# Antibody Fv design against the bacterial regulatory protein ArsR

The Fv covers a mostly helical surface of ArsR. Its heavy chain (HC) lies across a leucine-rich patch bordered by histidine and arginine, while its light chain (LC) reaches a neighboring loop and a helix bearing acidic side chains. All structures and binding effects described here are computed, not measured.

Target sequence: MFKVLANDTRLRLLHAVVRAGEICVTDLADSLGMKPQAVSNQLQRLADLGILACRRDGKSIFYRLIDLCVMSLLDQALCLTEEASTTIRSAKTCEG

Starting design: VH: EVQLVESGGGLVQPDGSLRLSCAVSGYTFGIFTIMNWIRQTPGKGLEWVASVYYNGYTDYNPSVKGRITISRDGSKNTFYLQMNSLRAEDTAVYYCAKESYSKPFSLDIVWGQGTLVTVSS VL: DIQLTQSPSSLSASVGDRVTITCRASKSISPSGSRTFNWYQQKPGRAPKLLIYAASRLQSGVPSRFSGSGSGTDFTLTISSLQPEDFATYYCQQYWGLSWTFGQGTKVEIK

Computed backbone of the complex, before any changes:
Amino acid sequence: MFKVLANDTRLRLLHAVVRAGEICVTDLADSLGMKPQAVSNQLQRLADLGILACRRDGKSIFYRLIDLCVMSLLDQALCLTEEASTTIRSAKTCEG
Amino acid sequence: EVQLVESGGGLVQPDGSLRLSCAVSGYTFGIFTIMNWIRQTPGKGLEWVASVYYNGYTDYNPSVKGRITISRDGSKNTFYLQMNSLRAEDTAVYYCAKESYSKPFSLDIVWGQGTLVTVSS
Amino acid sequence: DIQLTQSPSSLSASVGDRVTITCRASKSISPSGSRTFNWYQQKPGRAPKLLIYAASRLQSGVPSRFSGSGSGTDFTLTISSLQPEDFATYYCQQYWGLSWTFGQGTKVEIK
Repeated sequence: MFKVLANDTRLRLLHAVVRAGEICVTDLADSLGMKPQAVSNQLQRLADLGILACRRDGKSIFYRLIDLCVMSLLDQALCLTEEASTTIRSAKTCEG
Repeated sequence: EVQLVESGGGLVQPDGSLRLSCAVSGYTFGIFTIMNWIRQTPGKGLEWVASVYYNGYTDYNPSVKGRITISRDGSKNTFYLQMNSLRAEDTAVYYCAKESYSKPFSLDIVWGQGTLVTVSS
Repeated sequence: DIQLTQSPSSLSASVGDRVTITCRASKSISPSGSRTFNWYQQKPGRAPKLLIYAASRLQSGVPSRFSGSGSGTDFTLTISSLQPEDFATYYCQQYWGLSWTFGQGTKVEIK
């Protein structure tokens, strides 16, 4: 899960989905200047990880965050990662 | 409360360089936070310049790419706009803006008060 | 990129008037893209203030006399009953994809 957030392309796609709320592959590819296949591959990876959900509307597949809790979970995971890296030096409070 | 303070503006000659700073207080930079620089001129109005993501990845307006670089310090509390090869059309008030979301498409944006850059011979 | 053109460039109105400002996109914006469409108010010497986001959603703390609507290429900001504090310049904006694009602004002056 945490390694998915280190990928620049997936992060940009995730932010574009959050900005639009819901978006199909074609529109997302156009908005980011990316090839549709590259976008589709990355969105499927985010969906396989349980971050995005999709729905079909005619010929288009639309992606959205699966749940509002995903936003908090990802920020919490980042905070826990920082806490683990500082266990040798000092404890820090990670409050969301 | 989140506050953004821009600094580093001033008078500079054409083809010169200037570095702007944006100090952010009252918030920890999260995964869904994007820092933006926007400039405003009487002639062109508001124009987006550059963005930086939590992991340091950046996006630029094509009109400034190659001359302007956005960056973040290691503490994630200060953001910079390095401007090189400055031209008269770069004269503007430069704002930093914190873009974030409480939920999808629910925009929460905070602007600084701006810093003036004047490019004049 | 999408270009945004506001109309009118300026207007004068009396307190209590209904004011309508339009913003036209150079190409049609999908329903998803409309959620990245915003309206700002800016007073002299101050940063822009967000009024409307997602084309029609009122920002917290903004008076209900402000409303937004539109889709595709045509978007509208309406002030139902102009107040003295509404003297300002208004900008439409979108951030579809990588870039932010703003309209050129509409200056609203009180008669």

Numbering is sequential along each chain rather than by an antibody scheme. Binder residues are marked HC or LC, and unmarked residues belong to the target. Each design is built from, and compared with, the best so far, called the template.

## The helical face around target His15

HC Gly30Ser + HC Ile31Phe is predicted to bind more tightly than the starting design and becomes the template. HC Phe31 keeps the isoleucine's contacts with Leu5, Leu11 and Leu74 and its backbone hydrogen bonds, and also packs against Leu14, His15 and Leu78. HC Ser30 only grazes the target, so better filling of the leucine patch is the likelier cause, though neither mutation is tested alone.

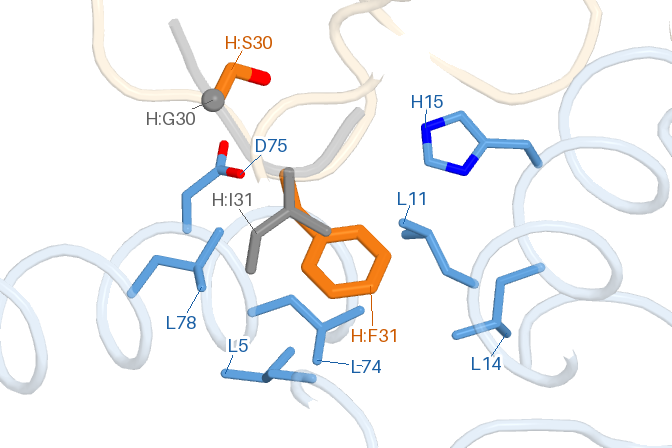
HC Ile31Phe and HC Gly30Ser near Leu11, Leu14 and Asp75, with old side chains gray, new ones orange and target residues blue. The close-ups each come from a single predicted structure, whose polar contacts are dashed; the discussion ignores those that don't recur across predictions.

HC Tyr53Gln + HC Ser102Tyr underperforms in silico. HC Tyr53 rests against Leu11, Arg12 and His15, whereas glutamine reaches only His15, to which it hydrogen-bonds. HC Tyr102 makes little contact. The new bond may not repay the loss of a broad aromatic surface.

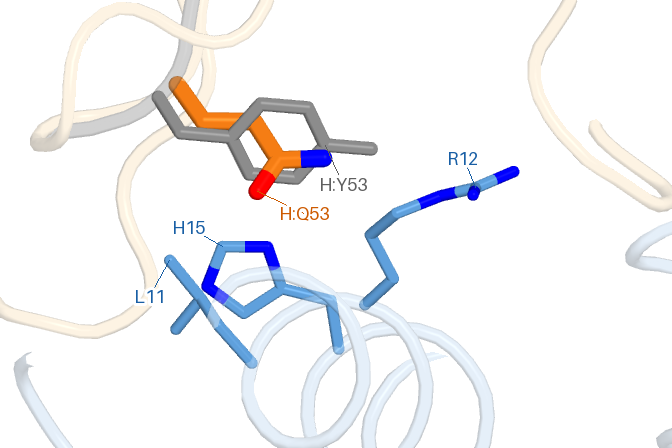
HC Tyr53Gln beside Leu11, Arg12 and His15.

The calculation strongly disfavors HC Ile34Asn + HC Tyr53Asp. HC Asn34 replaces packing against His15 with a hydrogen bond, and HC Asp53 gives up nearly all the tyrosine's contact. HC Phe31 also loses Leu5, Leu14 and its bond to His15, suggesting that short polar residues here unsettle the adjoining hydrophobic patch.

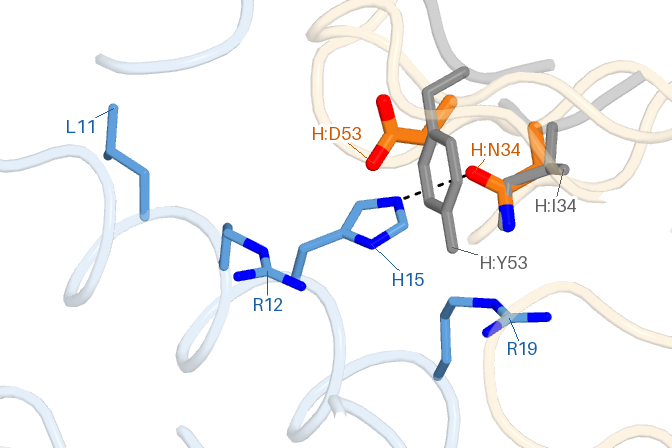
HC Tyr53Asp and HC Ile34Asn with Leu11, Arg12, His15 and Arg19.

## CDR-H3 and the patch around target Val18

HC Phe105Gly + LC Leu98Ile outperforms the template in silico, and both mutations are carried forward. Glycine surrenders the ring's contacts with Ala20 and Gly21 but keeps the backbone hydrogen bond to Val18, and neighboring HC Pro104 gains Leu65. LC Ile98 retains Arg12 and loses Leu32. Removing the ring may let CDR-H3 settle better, though the contacts alone do not explain the gain.

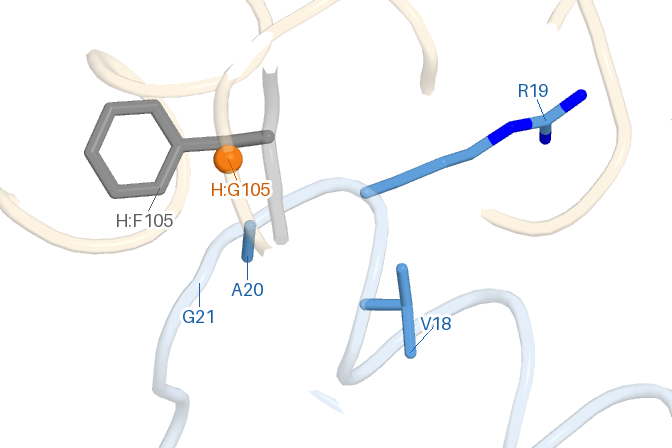
HC Phe105Gly next to Val18, Arg19, Ala20 and Gly21.

HC Tyr101Phe + HC Gly105Tyr is predicted to bind much more weakly. HC Phe101 still meets Val18 and Arg19. HC Tyr105 restores ring contacts with Ala20 and Gly21, while HC Phe32 and HC Pro104 both lose Leu65. This fits a penalty for bulk at HC 105, but the missing hydroxyl at HC 101 could also matter.

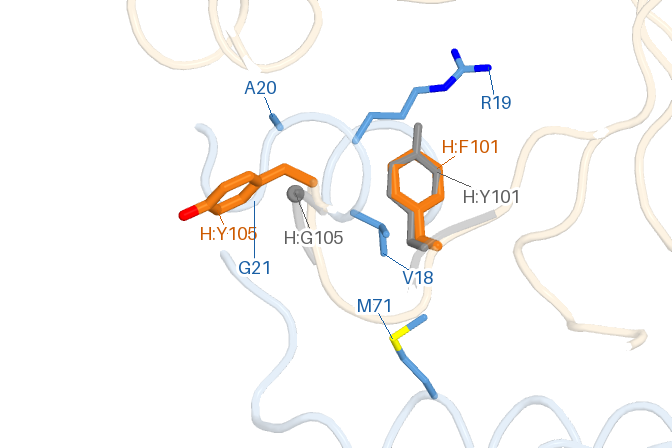
HC Gly105Tyr and HC Tyr101Phe with Val18, Arg19, Ala20 and Gly21.

HC Tyr101Lys + LC Thr36Asp underperforms by a wide margin in silico. Lysine keeps the contacts with Val18 and Arg19 but brings a positive charge near the arginine. LC Asp36 largely withdraws from Arg19 and Ala20, where threonine sits closely. Either repulsion or lost packing could be responsible.

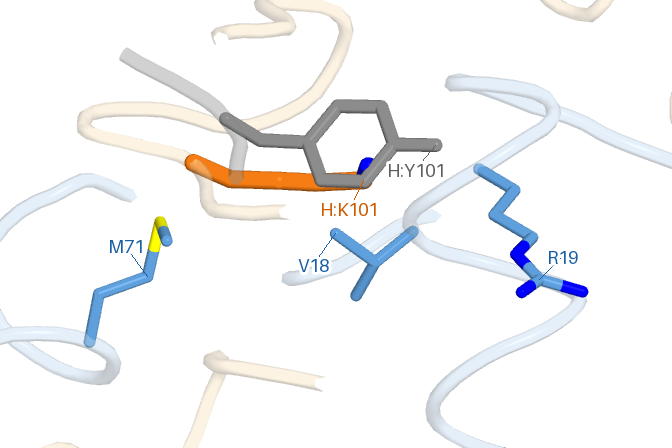
HC Tyr101Lys near Val18, Arg19 and Met71.

With HC Lys103Arg + HC Pro104Glu, predicted binding is weaker. Arginine gains a hydrogen bond to Ser72 where lysine makes only glancing contacts, but glutamate abandons the proline's packing against Leu65 and Met71. The bond from HC Gly105 to Val18 also disappears. Proline plausibly both shapes the loop and suits this nonpolar surface.

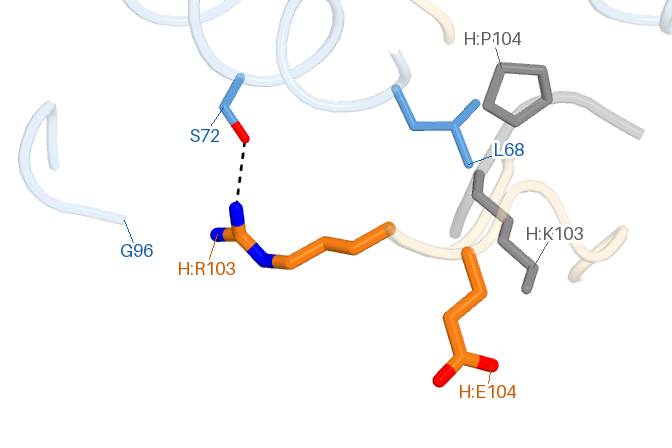
HC Pro104Glu and HC Lys103Arg near Leu68, Ser72 and Gly96, with the old binder overlaid on the new pose.

HC Phe32Ile + LC Trp96Tyr is disfavored by the calculation. HC Phe32 spans Leu14, His15, Val18, Leu65, Met71 and Leu74, of which isoleucine retains only Val18 and Met71. Either ring at LC 96 meets Ser31, so an underfilled hydrophobic pocket is the more likely explanation.

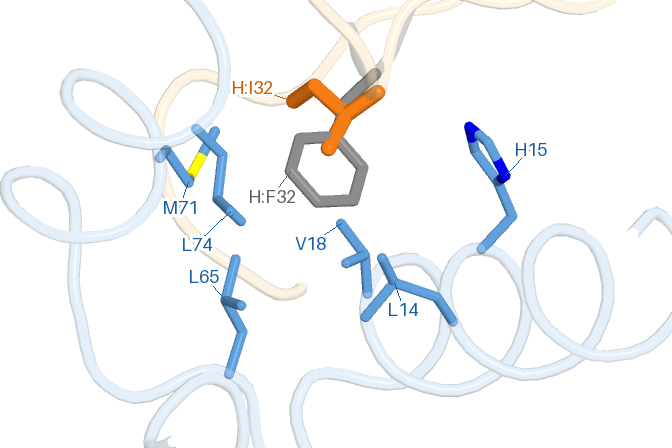
HC Phe32Ile among Leu14, Val18, Leu65, Met71 and Leu74.

## CDR-L1 over target Ile23 and Asp27

HC Ser30Thr + LC Ser30Thr leaves predicted binding about the same, and the template stays. HC Thr30 sits more closely against Asp75. LC Thr30 still hydrogen-bonds to Asp27, now through its backbone, and reaches Phe62. LC Ser32 loses its contacts with Ile23 and Asp27, which may offset these gains.

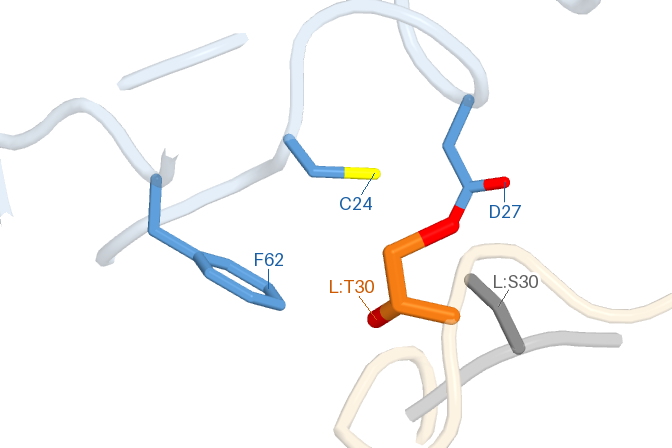
LC Ser30Thr with Cys24, Asp27 and Phe62.

LC Gly33Leu + LC Tyr95Met is favored by the calculation and becomes the template. Where glycine has no lasting contact, leucine lies against Ile23 and Asp27. Methionine takes over the tyrosine's packing against Arg19. Covering nonpolar Ile23 is a plausible benefit, although the effects of the two mutations cannot be separated.

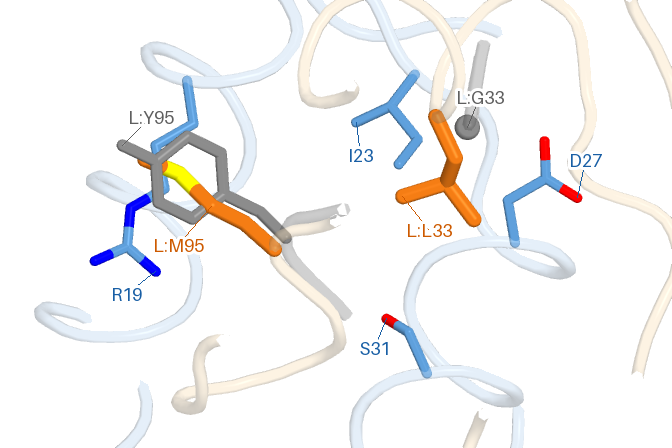
LC Gly33Leu and LC Tyr95Met with Arg19, Ile23, Asp27 and Ser31.

LC Lys27Thr + LC Ser30Lys is predicted to bind more weakly. LC Lys30 lies against Asp27 without forming a salt bridge, and the serine's hydrogen bond is gone. LC Thr27 loses a marginal contact with Asp30, and LC Ser32 releases the Glu22 backbone. A nearby opposite charge seems a poor substitute for well-placed hydrogen bonds.

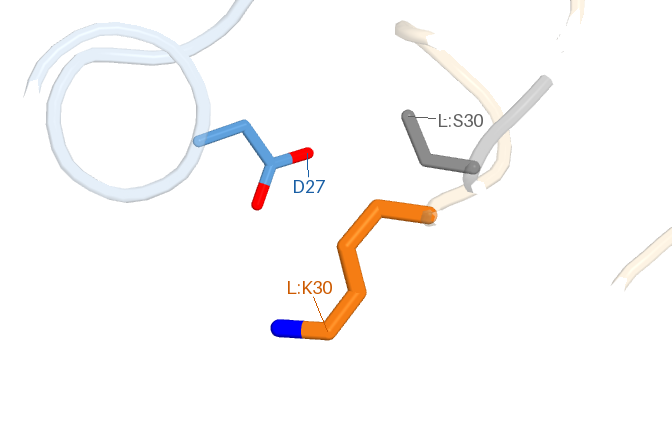
LC Ser30Lys beside target Asp27.

## The His15 helix and its flanks

In silico, HC Ile34Phe + HC Pro104Leu underperforms the template. HC Phe34 keeps His15 and adds Arg19, but HC Leu104 has no stable contact, whereas proline covers Leu65, Leu68 and Met71. As with glutamate, that packing is lost, which suggests that proline's shape matters beyond its hydrophobicity.

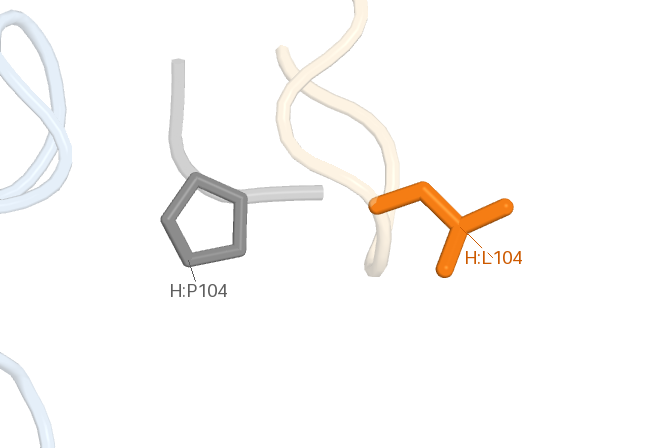
HC Pro104Leu, with the old binder overlaid on the new pose and no target residue near enough to draw.

The calculation disfavors HC Tyr53Gln + LC Leu33Phe. Glutamine again hydrogen-bonds to His15 and loses Leu11, while phenylalanine meets Ile23 and Asp27 as leucine does. HC Tyr53Gln has now fared poorly with different partners, which points to a preference for tyrosine without proving it.

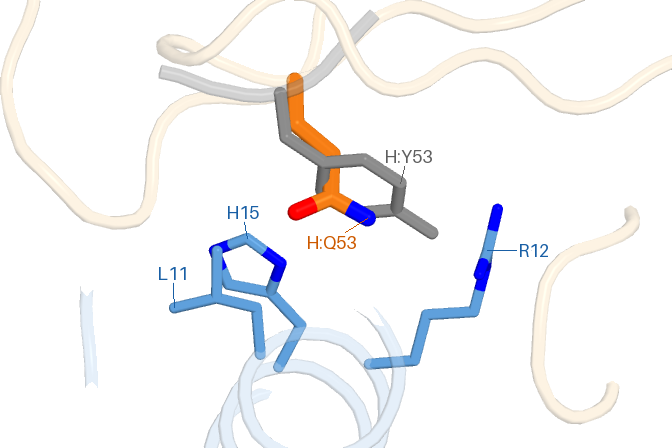
HC Tyr53Gln with Leu11, Arg12 and His15.

For HC Tyr101Trp + LC Arg35Tyr, the prediction is weaker binding. Both positions keep their partners, Val18 and Arg19 for HC 101 and Ala20 for LC 35. HC Pro104, however, loses Leu68 and Met71, perhaps because the larger indole ring shifts CDR-H3.

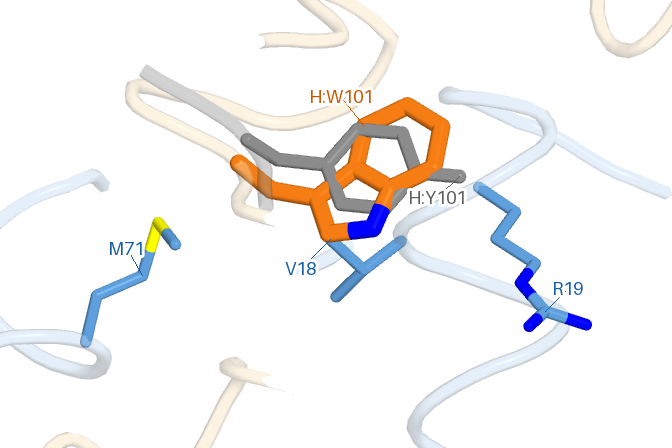
HC Tyr101Trp near Val18, Arg19 and Met71.

HC Ile34Thr + HC Tyr57Phe performs on a par with the template in silico and is not kept. Threonine preserves packing against His15. Phenylalanine loses the hydrogen bond to the Ala6 backbone but stays against Ala6 and Asp8 and adds Asn7. New bonds from HC Tyr54 and HC Asn55 to the Leu5 backbone may compensate.

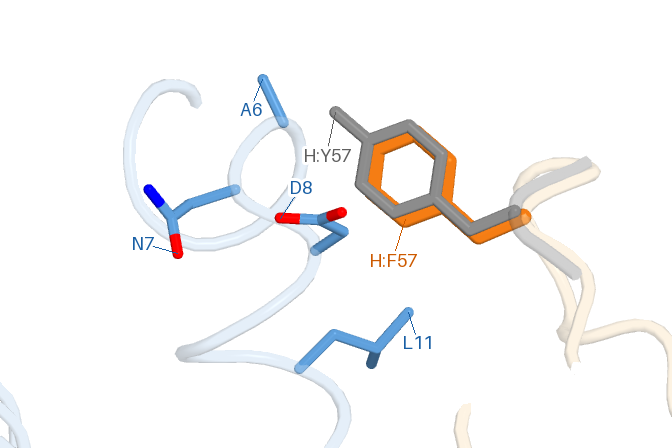
HC Tyr57Phe with Ala6, Asn7, Asp8 and Leu11.

HC Asn55Gly + HC Tyr57Thr makes little difference to predicted binding, so the template stands. Glycine removes only faint contacts with Leu5 and Leu11. Threonine gives up Ala6 but stays against Asp8 and hydrogen-bonds to it. This edge appears tolerant of smaller residues.

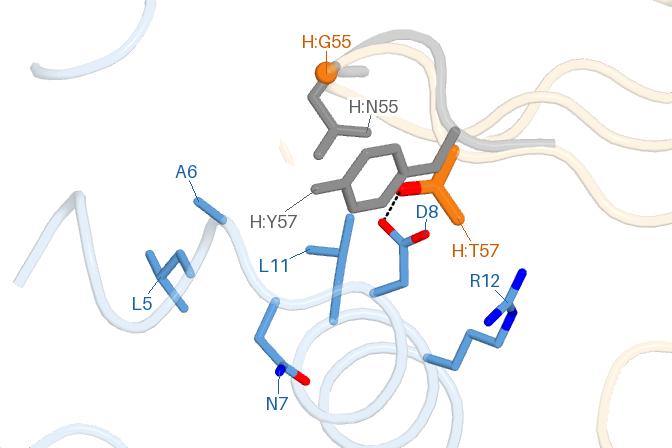
HC Tyr57Thr and HC Asn55Gly near Leu5, Ala6, Asp8 and Leu11.

HC Ile34Val + LC Leu33Gln is predicted to bind more weakly. The shorter valine only skims His15. Glutamine hydrogen-bonds to the Asp27 backbone but loses Ile23, and LC Ser32 loses its bond to Glu22. Both mutations reduce nonpolar packing, and either may account for the result.

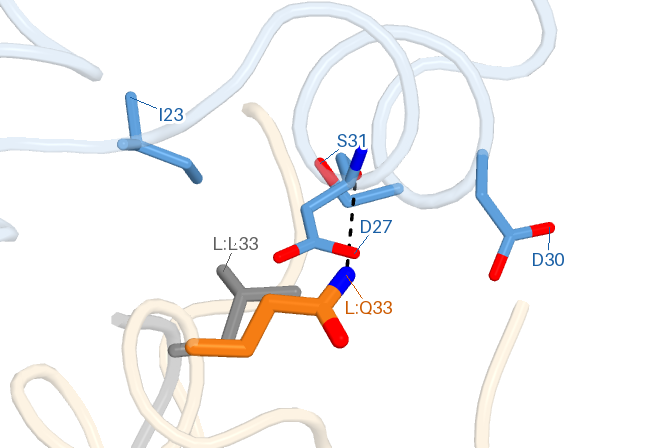
LC Leu33Gln with Ile23, Asp27, Asp30 and Ser31.

## The whole interface

The best design carries HC Gly30Ser + HC Ile31Phe + HC Phe105Gly + LC Gly33Leu + LC Tyr95Met + LC Leu98Ile. It is predicted to bind far more tightly than the starting design, and its interface is modelled with confidence.

Final design: VH: EVQLVESGGGLVQPDGSLRLSCAVSGYTFSFFTIMNWIRQTPGKGLEWVASVYYNGYTDYNPSVKGRITISRDGSKNTFYLQMNSLRAEDTAVYYCAKESYSKPGSLDIVWGQGTLVTVSS VL: DIQLTQSPSSLSASVGDRVTITCRASKSISPSLSRTFNWYQQKPGRAPKLLIYAASRLQSGVPSRFSGSGSGTDFTLTISSLQPEDFATYYCQQMWGISWTFGQGTKVEIK

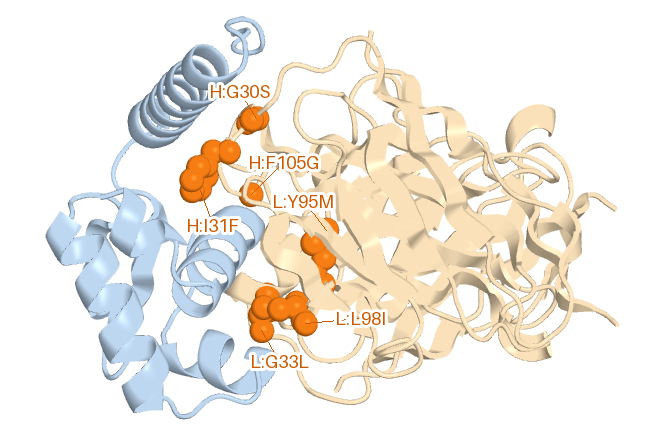
The final complex, with ArsR pale blue, the Fv pale orange and side chains that differ from the start as orange spheres.

Because mutations come in pairs, preferences at single positions are inferences. The predictions favor an aromatic core, with HC Phe31 and HC Phe32 in the leucine-rich patch, HC Tyr53 over Leu11 and His15, and HC Tyr101 against Val18 and Arg19. They also favor a side chain that packs against His15 at HC 34, such as isoleucine or threonine, along with proline at HC 104 and glycine at HC 105. HC Asp59 and HC Glu99, which are never varied, form salt bridges to Arg12 and Arg19.

On the light chain, the predictions favor leucine at LC 33 over Ile23 and a small hydrogen-bonding residue at LC 30 facing Asp27, with LC Met95 and LC Ile98 lying along Arg19 and Arg12. HC 55 and HC 57 leave room for variation. The calculations argue against trading nonpolar packing for an isolated hydrogen bond, adding bulk at HC 101 or HC 105, and placing a charge at HC 53, HC 101, HC 104 or LC 30.